The target is a purine nucleoside phosphorylase from an unclassified member of the Elusimicrobiota, and the sequence shown may be one domain of it.

Target sequence: MIRHASVAGDGNSKDSVVRKKILLKHGVDPSKIILGEQTHGINIAAVKSILPNLHPDTDGFMTDLPGVALGVFSADCAPVFLSSMDNKVIGILHAGRRGTAAGILPQALKQFRDKWGVDSQNTVLHLGPHIRKCCYEVDLTQRLLEQAAAHGIPEENRTSDARCTACGGGFFSYRRTKTAERMLSFILIK

Starting minibinder: MKVLQITLIPIEQGGKITYEAVVYVETPSGKRKRRAYDFDTEEEFERDLPKKIKELAKELAND

Here is the predicted structure of the unmutated complex.
Amino acid sequence: MIRHASVAGDGNSKDSVVRKKILLKHGVDPSKIILGEQTHGINIAAVKSILPNLHPDTDGFMTDLPGVALGVFSADCAPVFLSSMDNKVIGILHAGRRGTAAGILPQALKQFRDKWGVDSQNTVLHLGPHIRKCCYEVDLTQRLLEQAAAHGIPEENRTSDARCTACGGGFFSYRRTKTAERMLSFILIK
Amino acid sequence: MKVLQITLIPIEQGGKITYEAVVYVETPSGKRKRRAYDFDTEEEFERDLPKKIKELAKELAND
């Protein structure tokens, strides 16, 4: 079984005390989350162990380790959840304007195929809450879903959270307030 | 019918957490389908999802 969430209602997830409480509330071991120093780039780390749990210059992760959570922080950028249909491989991406244009999702799908043996026909994709075209000049939703389709993810395997982080209540939004506070998104194999 | 994946998604609204379960299946004819079910608690999901899957298998038996 796959579990993924985007959590904004419990305070700033960049604070390690807040993040620990979020993870415990969701039944996730706080010592088993993988996080990155995100740069809006396209670097994706293949995670084969729980250490190191903080990766410099990394905007995405993939693993086949059950019980290891993969996480990203966002305020408007899209969290992209990936899994194999057979439940053996998971990934997560931080996809903003720059990372989307630079091809973080095409790079992730290439890595799923080349490193993990998961073709796009057997890849499941979900977009977590992000800034939408009502509040942003770039339609991240459309661009990411078009990239997924162009790289062979079937329509039935593509979904998106409908909520806009900028005009919706209950989210941190850089566009709205220039805040440094962040939502945590995570995925794990349970 | 074959269940391929179950994804559990906690959804937070107004200080409450509800749950969406997304179920991916393969029908007897080899077609792939997706269904989503909503639950008020994780206990409800654990108790009631098997019943939803059983009903879905009947719905799709000739698909």

The site comprises the target's N-terminal strand, which pairs with the binder's first strand, and neighboring surfaces around target K25, M85 and T159. All structures and outcomes here are model-based predictions, untested by experiment. Each variant is compared with its parent, the best design up to that point, and substitutions always refer to the binder.

## Variant 1

With L to F at position 4 and I to V at position 17, the predicted strength of binding shrinks sharply. On the first strand, F4 keeps the leucine's packing on target M85 and its backbone hydrogen bond to N87, while second-strand V17 remains peripheral. However, binder Y24 leaves M85 as R32 moves onto it, and binder E12 loses a hydrogen bond to target G9. The larger ring may disturb the packing around M85.

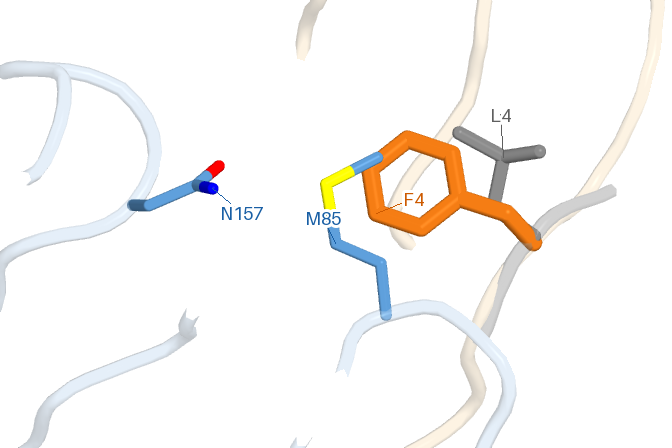
L to F at position 4 beside target M85 and N157, with the old side chain gray, the new one orange and target residues blue. Each close-up shows one of several predicted models, with close polar atoms joined by dashes; the discussion ignores those that don't recur across predictions.

## Variant 2

Adding L to I at position 4 and E to L at position 42 should make binding much weaker. The complex cannot be modelled reliably. Isoleucine branches closer to the backbone and may fit poorly against target M85, and leucine cannot form the salt bridge from E42, in the binder's helix, to target R3.

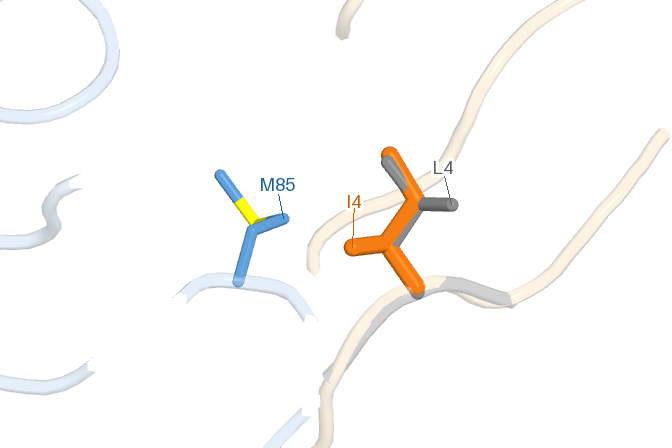
L to I at position 4, overlaid on the parent's pose, with target M85.

## Variant 3

The variant with Q to E at position 5 and L to N at position 8 shows greatly reduced predicted binding, with no dependable placement. In the parent, Q5 packs on target I2 and N87 and hydrogen-bonds to S83 and the S84 backbone. Glutamate adds charge there and lacks the amide's donor group. Asparagine also favors strands less than leucine, which could weaken the pairing of position 8 with target I2 and H4.

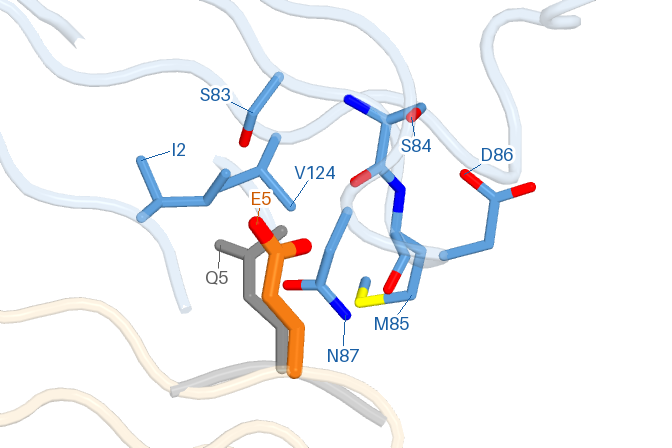
Q to E at position 5, overlaid on the parent's pose, with target residues including I2, S83, S84 and N87.

## Variant 4

For I to L at position 17 with F to Y at position 45, the prediction is essentially no change in affinity. Residue 17 only grazes target K25, before and after. In the helix, Y45 makes less contact with target M1 than F45 does, suggesting some latitude in this packing. The parent is retained.

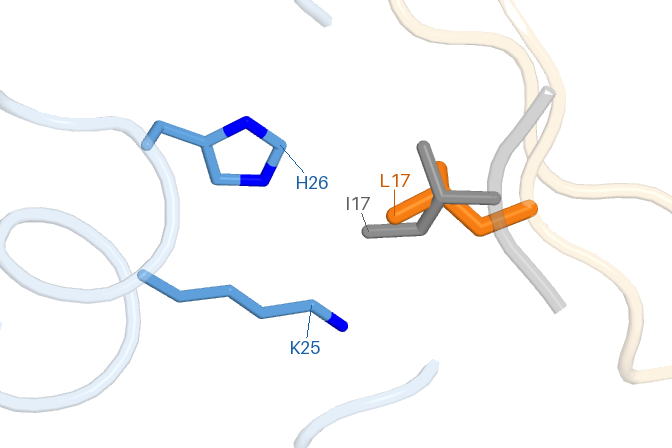
I to L at position 17, with target K25 and H26.

## Variant 5

Engineered into the parent, T to V at position 7 and K to E at position 54 roughly preserve modelled binding. Valine resembles threonine in shape and packs on the same target residues, I2 and H4, so the hydroxyl appears dispensable. Helix position 54 makes no lasting target contact with either charge. The pair is not carried forward.

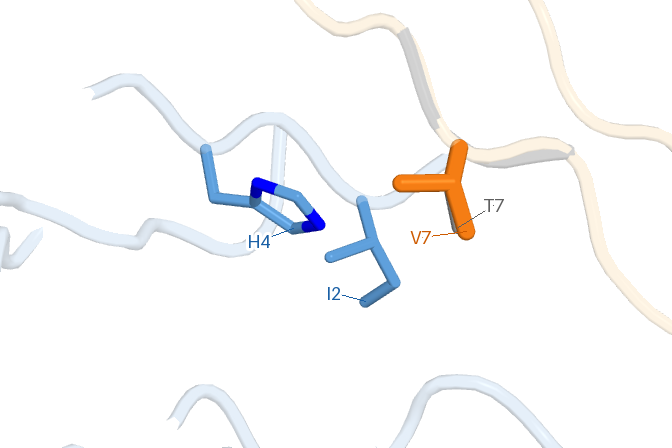
T to V at position 7, with target I2 and H4.

## Variant 6

With I to V at position 6 and E to R at position 42, the computed strength of binding falls steeply. V6 still packs on target M1 and pairs with the I2 backbone, though with a smaller side chain. R42 replaces the salt bridge to target R3 with a nearby like charge, and binder E12 loses its bond to target G9. Repulsion may contribute, but neither substitution is isolated.

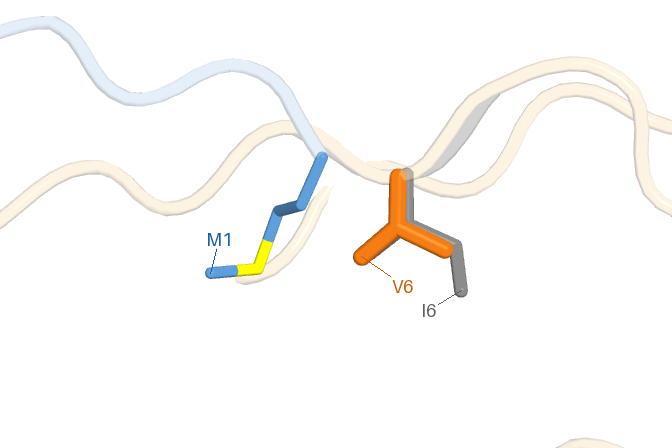
I to V at position 6, with target M1.

## Variant 7

Adding I to L at position 17 and R to H at position 34 should make binding weaker. L17 stays marginal. On the third strand, H34 keeps the arginine's hydrogen bond to the target E156 backbone and its packing on T159, and also packs on E156. These contacts do not explain the decline, although binder E12, further away, loses hydrogen bonds to target G9 and R163.

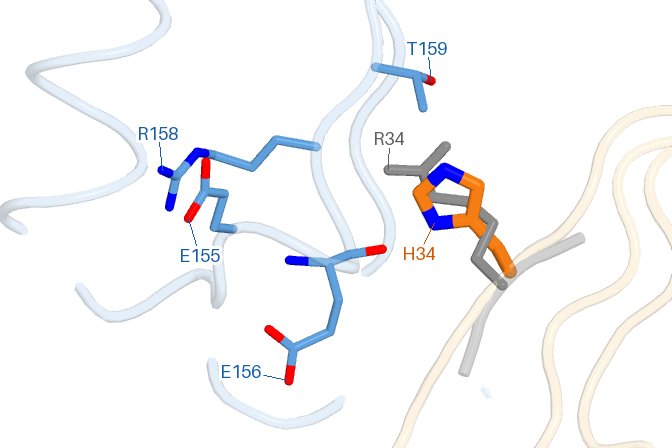
R to H at position 34, with target E155, E156, R158 and T159.

## Variant 8

The variant with L to D at position 4 and Q to Y at position 5 shows much poorer predicted binding and adopts a different pose. D4 has no stable target contact, and Y5 lies against target K25, having left I2, S83, S84 and N87. Aspartate is a poor partner for the nonpolar M85, and tyrosine probably cannot reproduce glutamine's hydrogen bonds.

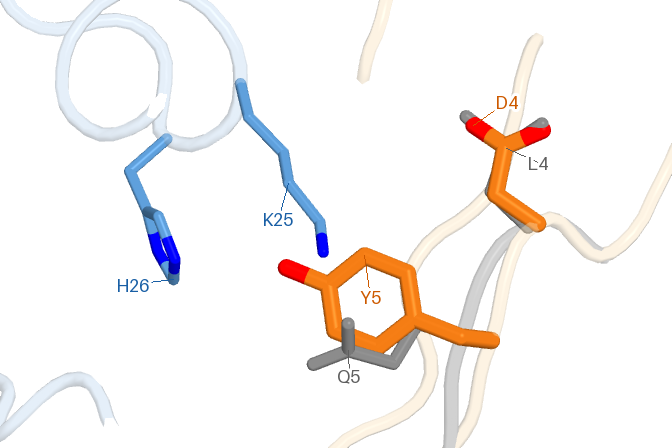
Q to Y at position 5 and L to D at position 4, with the old binder overlaid on the new pose and target K25 and H26 drawn.

## Variant 9

For T to V at position 7 with V to I at position 22, the prediction is a gain of affinity. V7 again packs on target I2 and H4. On the second strand, the longer I22 just reaches target T159, where V22 has no consistent contact. Binder R34 adds a hydrogen bond to the target E155 backbone and packs on E156. Since V7 is neutral in its earlier pairing, I22 is the likelier contributor, though it is not tested alone. This variant becomes the parent.

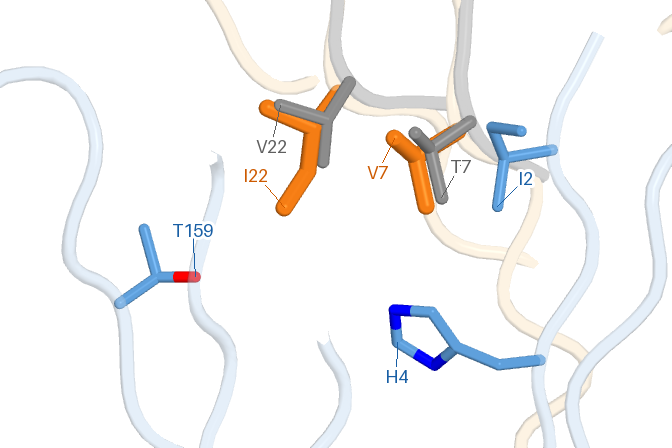
T to V at position 7 and V to I at position 22, with target I2, H4 and T159.

## Variant 10

Introduced into this parent, I to W at position 6 and Q to W at position 13 greatly loosen modelled binding. W6 retains contact with target M1 and backbone pairing with I2. At the end of the same strand, W13 packs on target R163 in place of the glutamine's hydrogen bond. The lost bond or the bulk of either ring could be responsible.

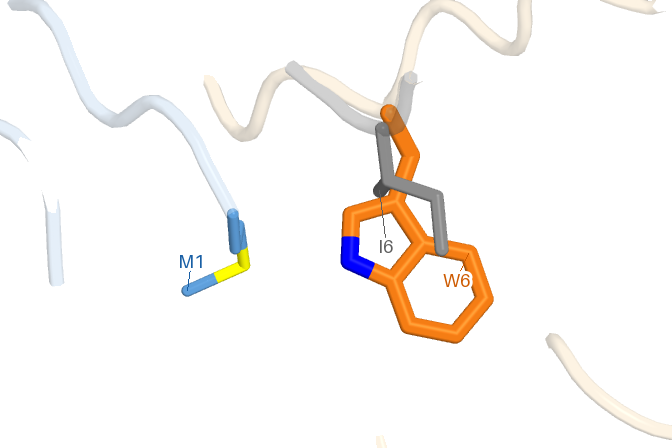
I to W at position 6, with target M1.

## Variant 11

With Y to L at position 24 and R to W at position 32, the predicted strength of binding drops heavily, and no reliable complex emerges. In the parent, second-strand Y24 covers target M85 and V124, while third-strand R32 hydrogen-bonds to target N122. Leucine may be too short to span that nonpolar patch, and tryptophan lacks arginine's flexible polar reach.

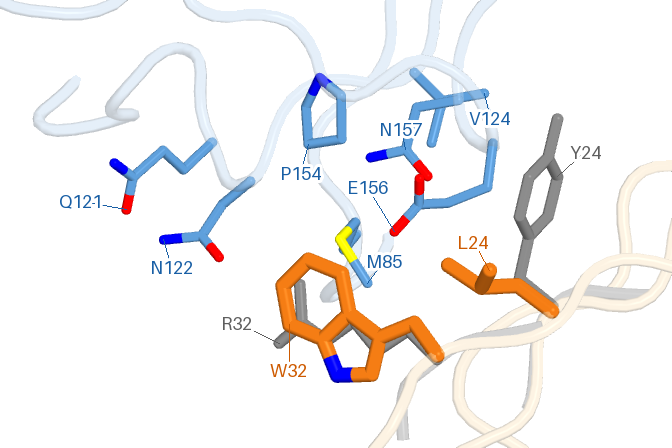
R to W at position 32 and Y to L at position 24, with target residues including M85, N122 and V124.

## Variant 12

Adding P to A at position 10 and I to V at position 11 should make binding tighter. P10 packs on target A5 and H26 but has no backbone NH to donate. A10 keeps the A5 contact and forms backbone hydrogen bonds with target H4 and S6, and binder E12 now pairs with S6 and A8. V11 packs on target P129, R163 and F171, whereas I11 merely brushes R163. Binder I9 also gains target H126. Removing proline plausibly lets the shared sheet extend, although the two substitutions are not separated. Both pass into the new parent.

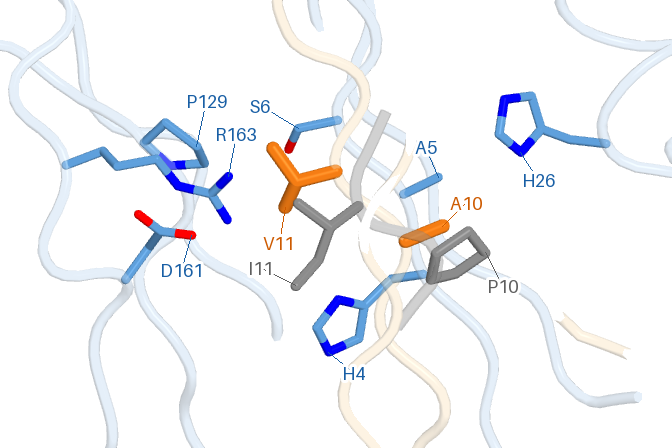
P to A at position 10 and I to V at position 11, with target residues including H4, A5, S6, P129 and R163.

## Variant 13

The variant with L to R at position 8 and E to N at position 42 shows about the same predicted binding. R8 keeps the backbone pairing with target I2 and H4 and packs on M1 and R3, despite sharing the latter's charge. N42 gives up the salt bridge to R3. That bridge thus seems nonessential here, unless the added packing offsets its loss. The parent stands.

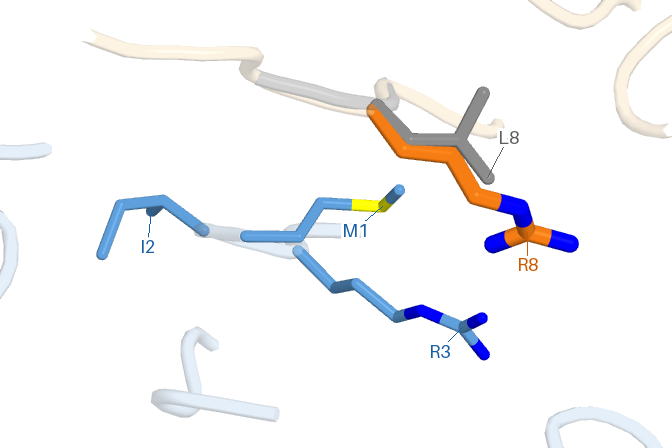
L to R at position 8, with target M1, I2 and R3.

## Variant 14

For R to H at position 34 with A to K at position 61, the prediction is little change in affinity. H34 loses the bond to target E155 but keeps the E156 backbone bond and packing on E156 and T159. Position 61, in the binder's tail, has no persistent target contact either way. The effect of H34 may therefore depend on context, given the decline in variant 7. Neither substitution is kept.

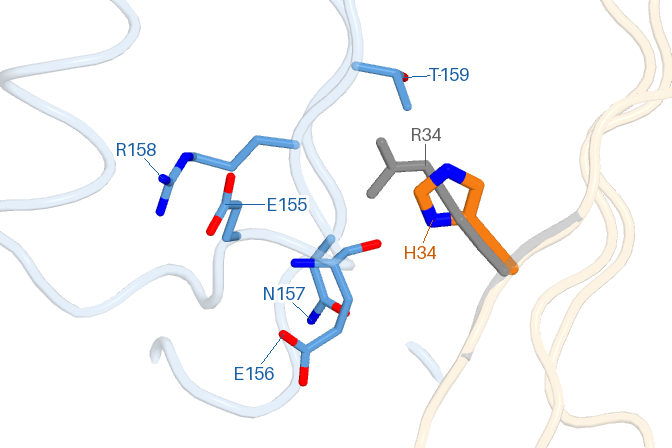
R to H at position 34, with target E155 through T159.

## Variant 15

Built into the parent, Q to S at position 5 and Y to M at position 24 loosen modelled binding. S5 touches target M85 but appears too short for the glutamine's hydrogen bonds to S83, S84 and N87. Binder L4 also loses its backbone bond to N87. M24 retains target M85 but exchanges V124 for E156, a less suitable partner for a nonpolar side chain.

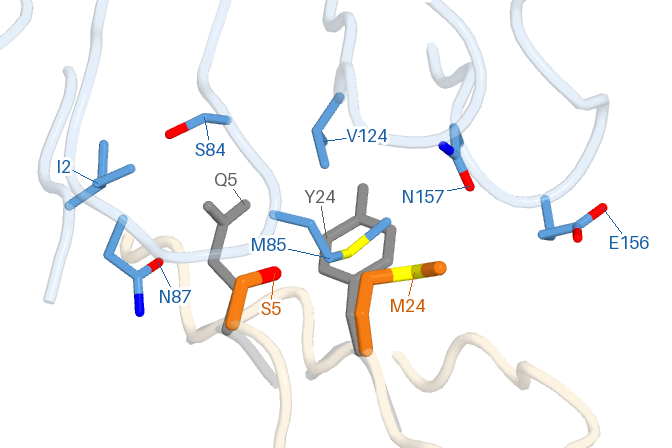
Q to S at position 5 and Y to M at position 24, with target residues including S84, M85, N87, V124 and E156.

## Variant 16

With T to P at position 18 and R to E at position 34, the computed strength of binding shrinks drastically, leaving the binder's placement uncertain. Proline removes the hydroxyl of T18, a residue hydrogen-bonded to target R163, and may distort the second strand. Unlike arginine or histidine, charged glutamate cannot donate to backbone carbonyls, and it would face acidic target E155 and E156.

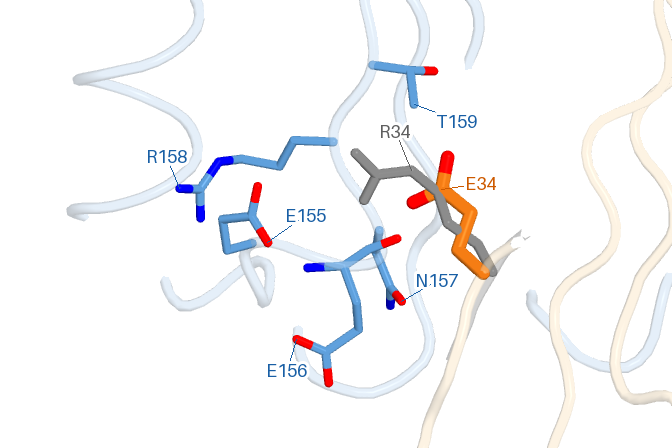
R to E at position 34, overlaid on the parent's pose, with target E155 through T159.

## Final design and target preferences

Variant 12 is the best overall, carrying V7, A10, V11 and I22. It is predicted to bind far better than the starting design, with a confidently modelled interface.

Final sequence: MKVLQIVLIAVEQGGKITYEAIVYVETPSGKRKRRAYDFDTEEEFERDLPKKIKELAKELAND

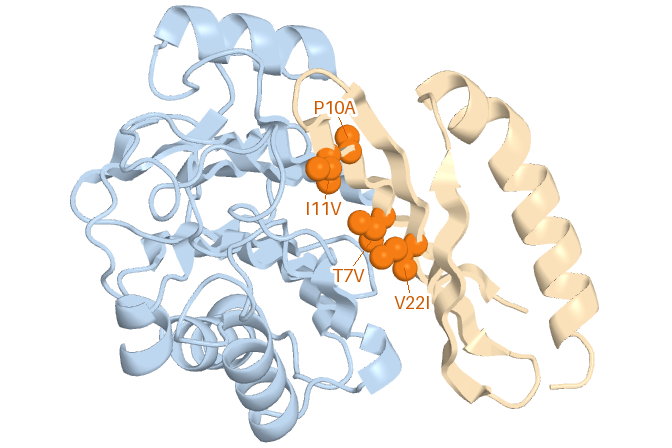
The final complex, with the target pale blue, the binder pale orange and side chains that differ from the start as orange spheres.

The predictions favor an uninterrupted binder strand paired with target I2 through A8, through the backbones of binder positions 6, 8, 10 and 12. Alanine in place of proline at position 10 suits this pairing, with valine at 11 facing target P129, R163 and F171. Moderately sized nonpolar residues fit binder positions 6, 7 and 22, against target M1, I2/H4 and T159 respectively.

Around target M85, the favored binder residues are L4, Y24 and Q5, whose amide reaches target S83, S84 and N87. Every variant altering one of these three fares worse, although each carries a second substitution. Hydrogen-bond donors suit binder positions 32 and 34, facing target N122 and the E155/E156 backbone. Positions 17, 54 and 61 appear more permissive. On the same paired evidence, the predictions argue against acidic residues at binder positions 4, 5 and 34, tryptophan at 6, 13 and 32, proline at 18, and arginine at 42.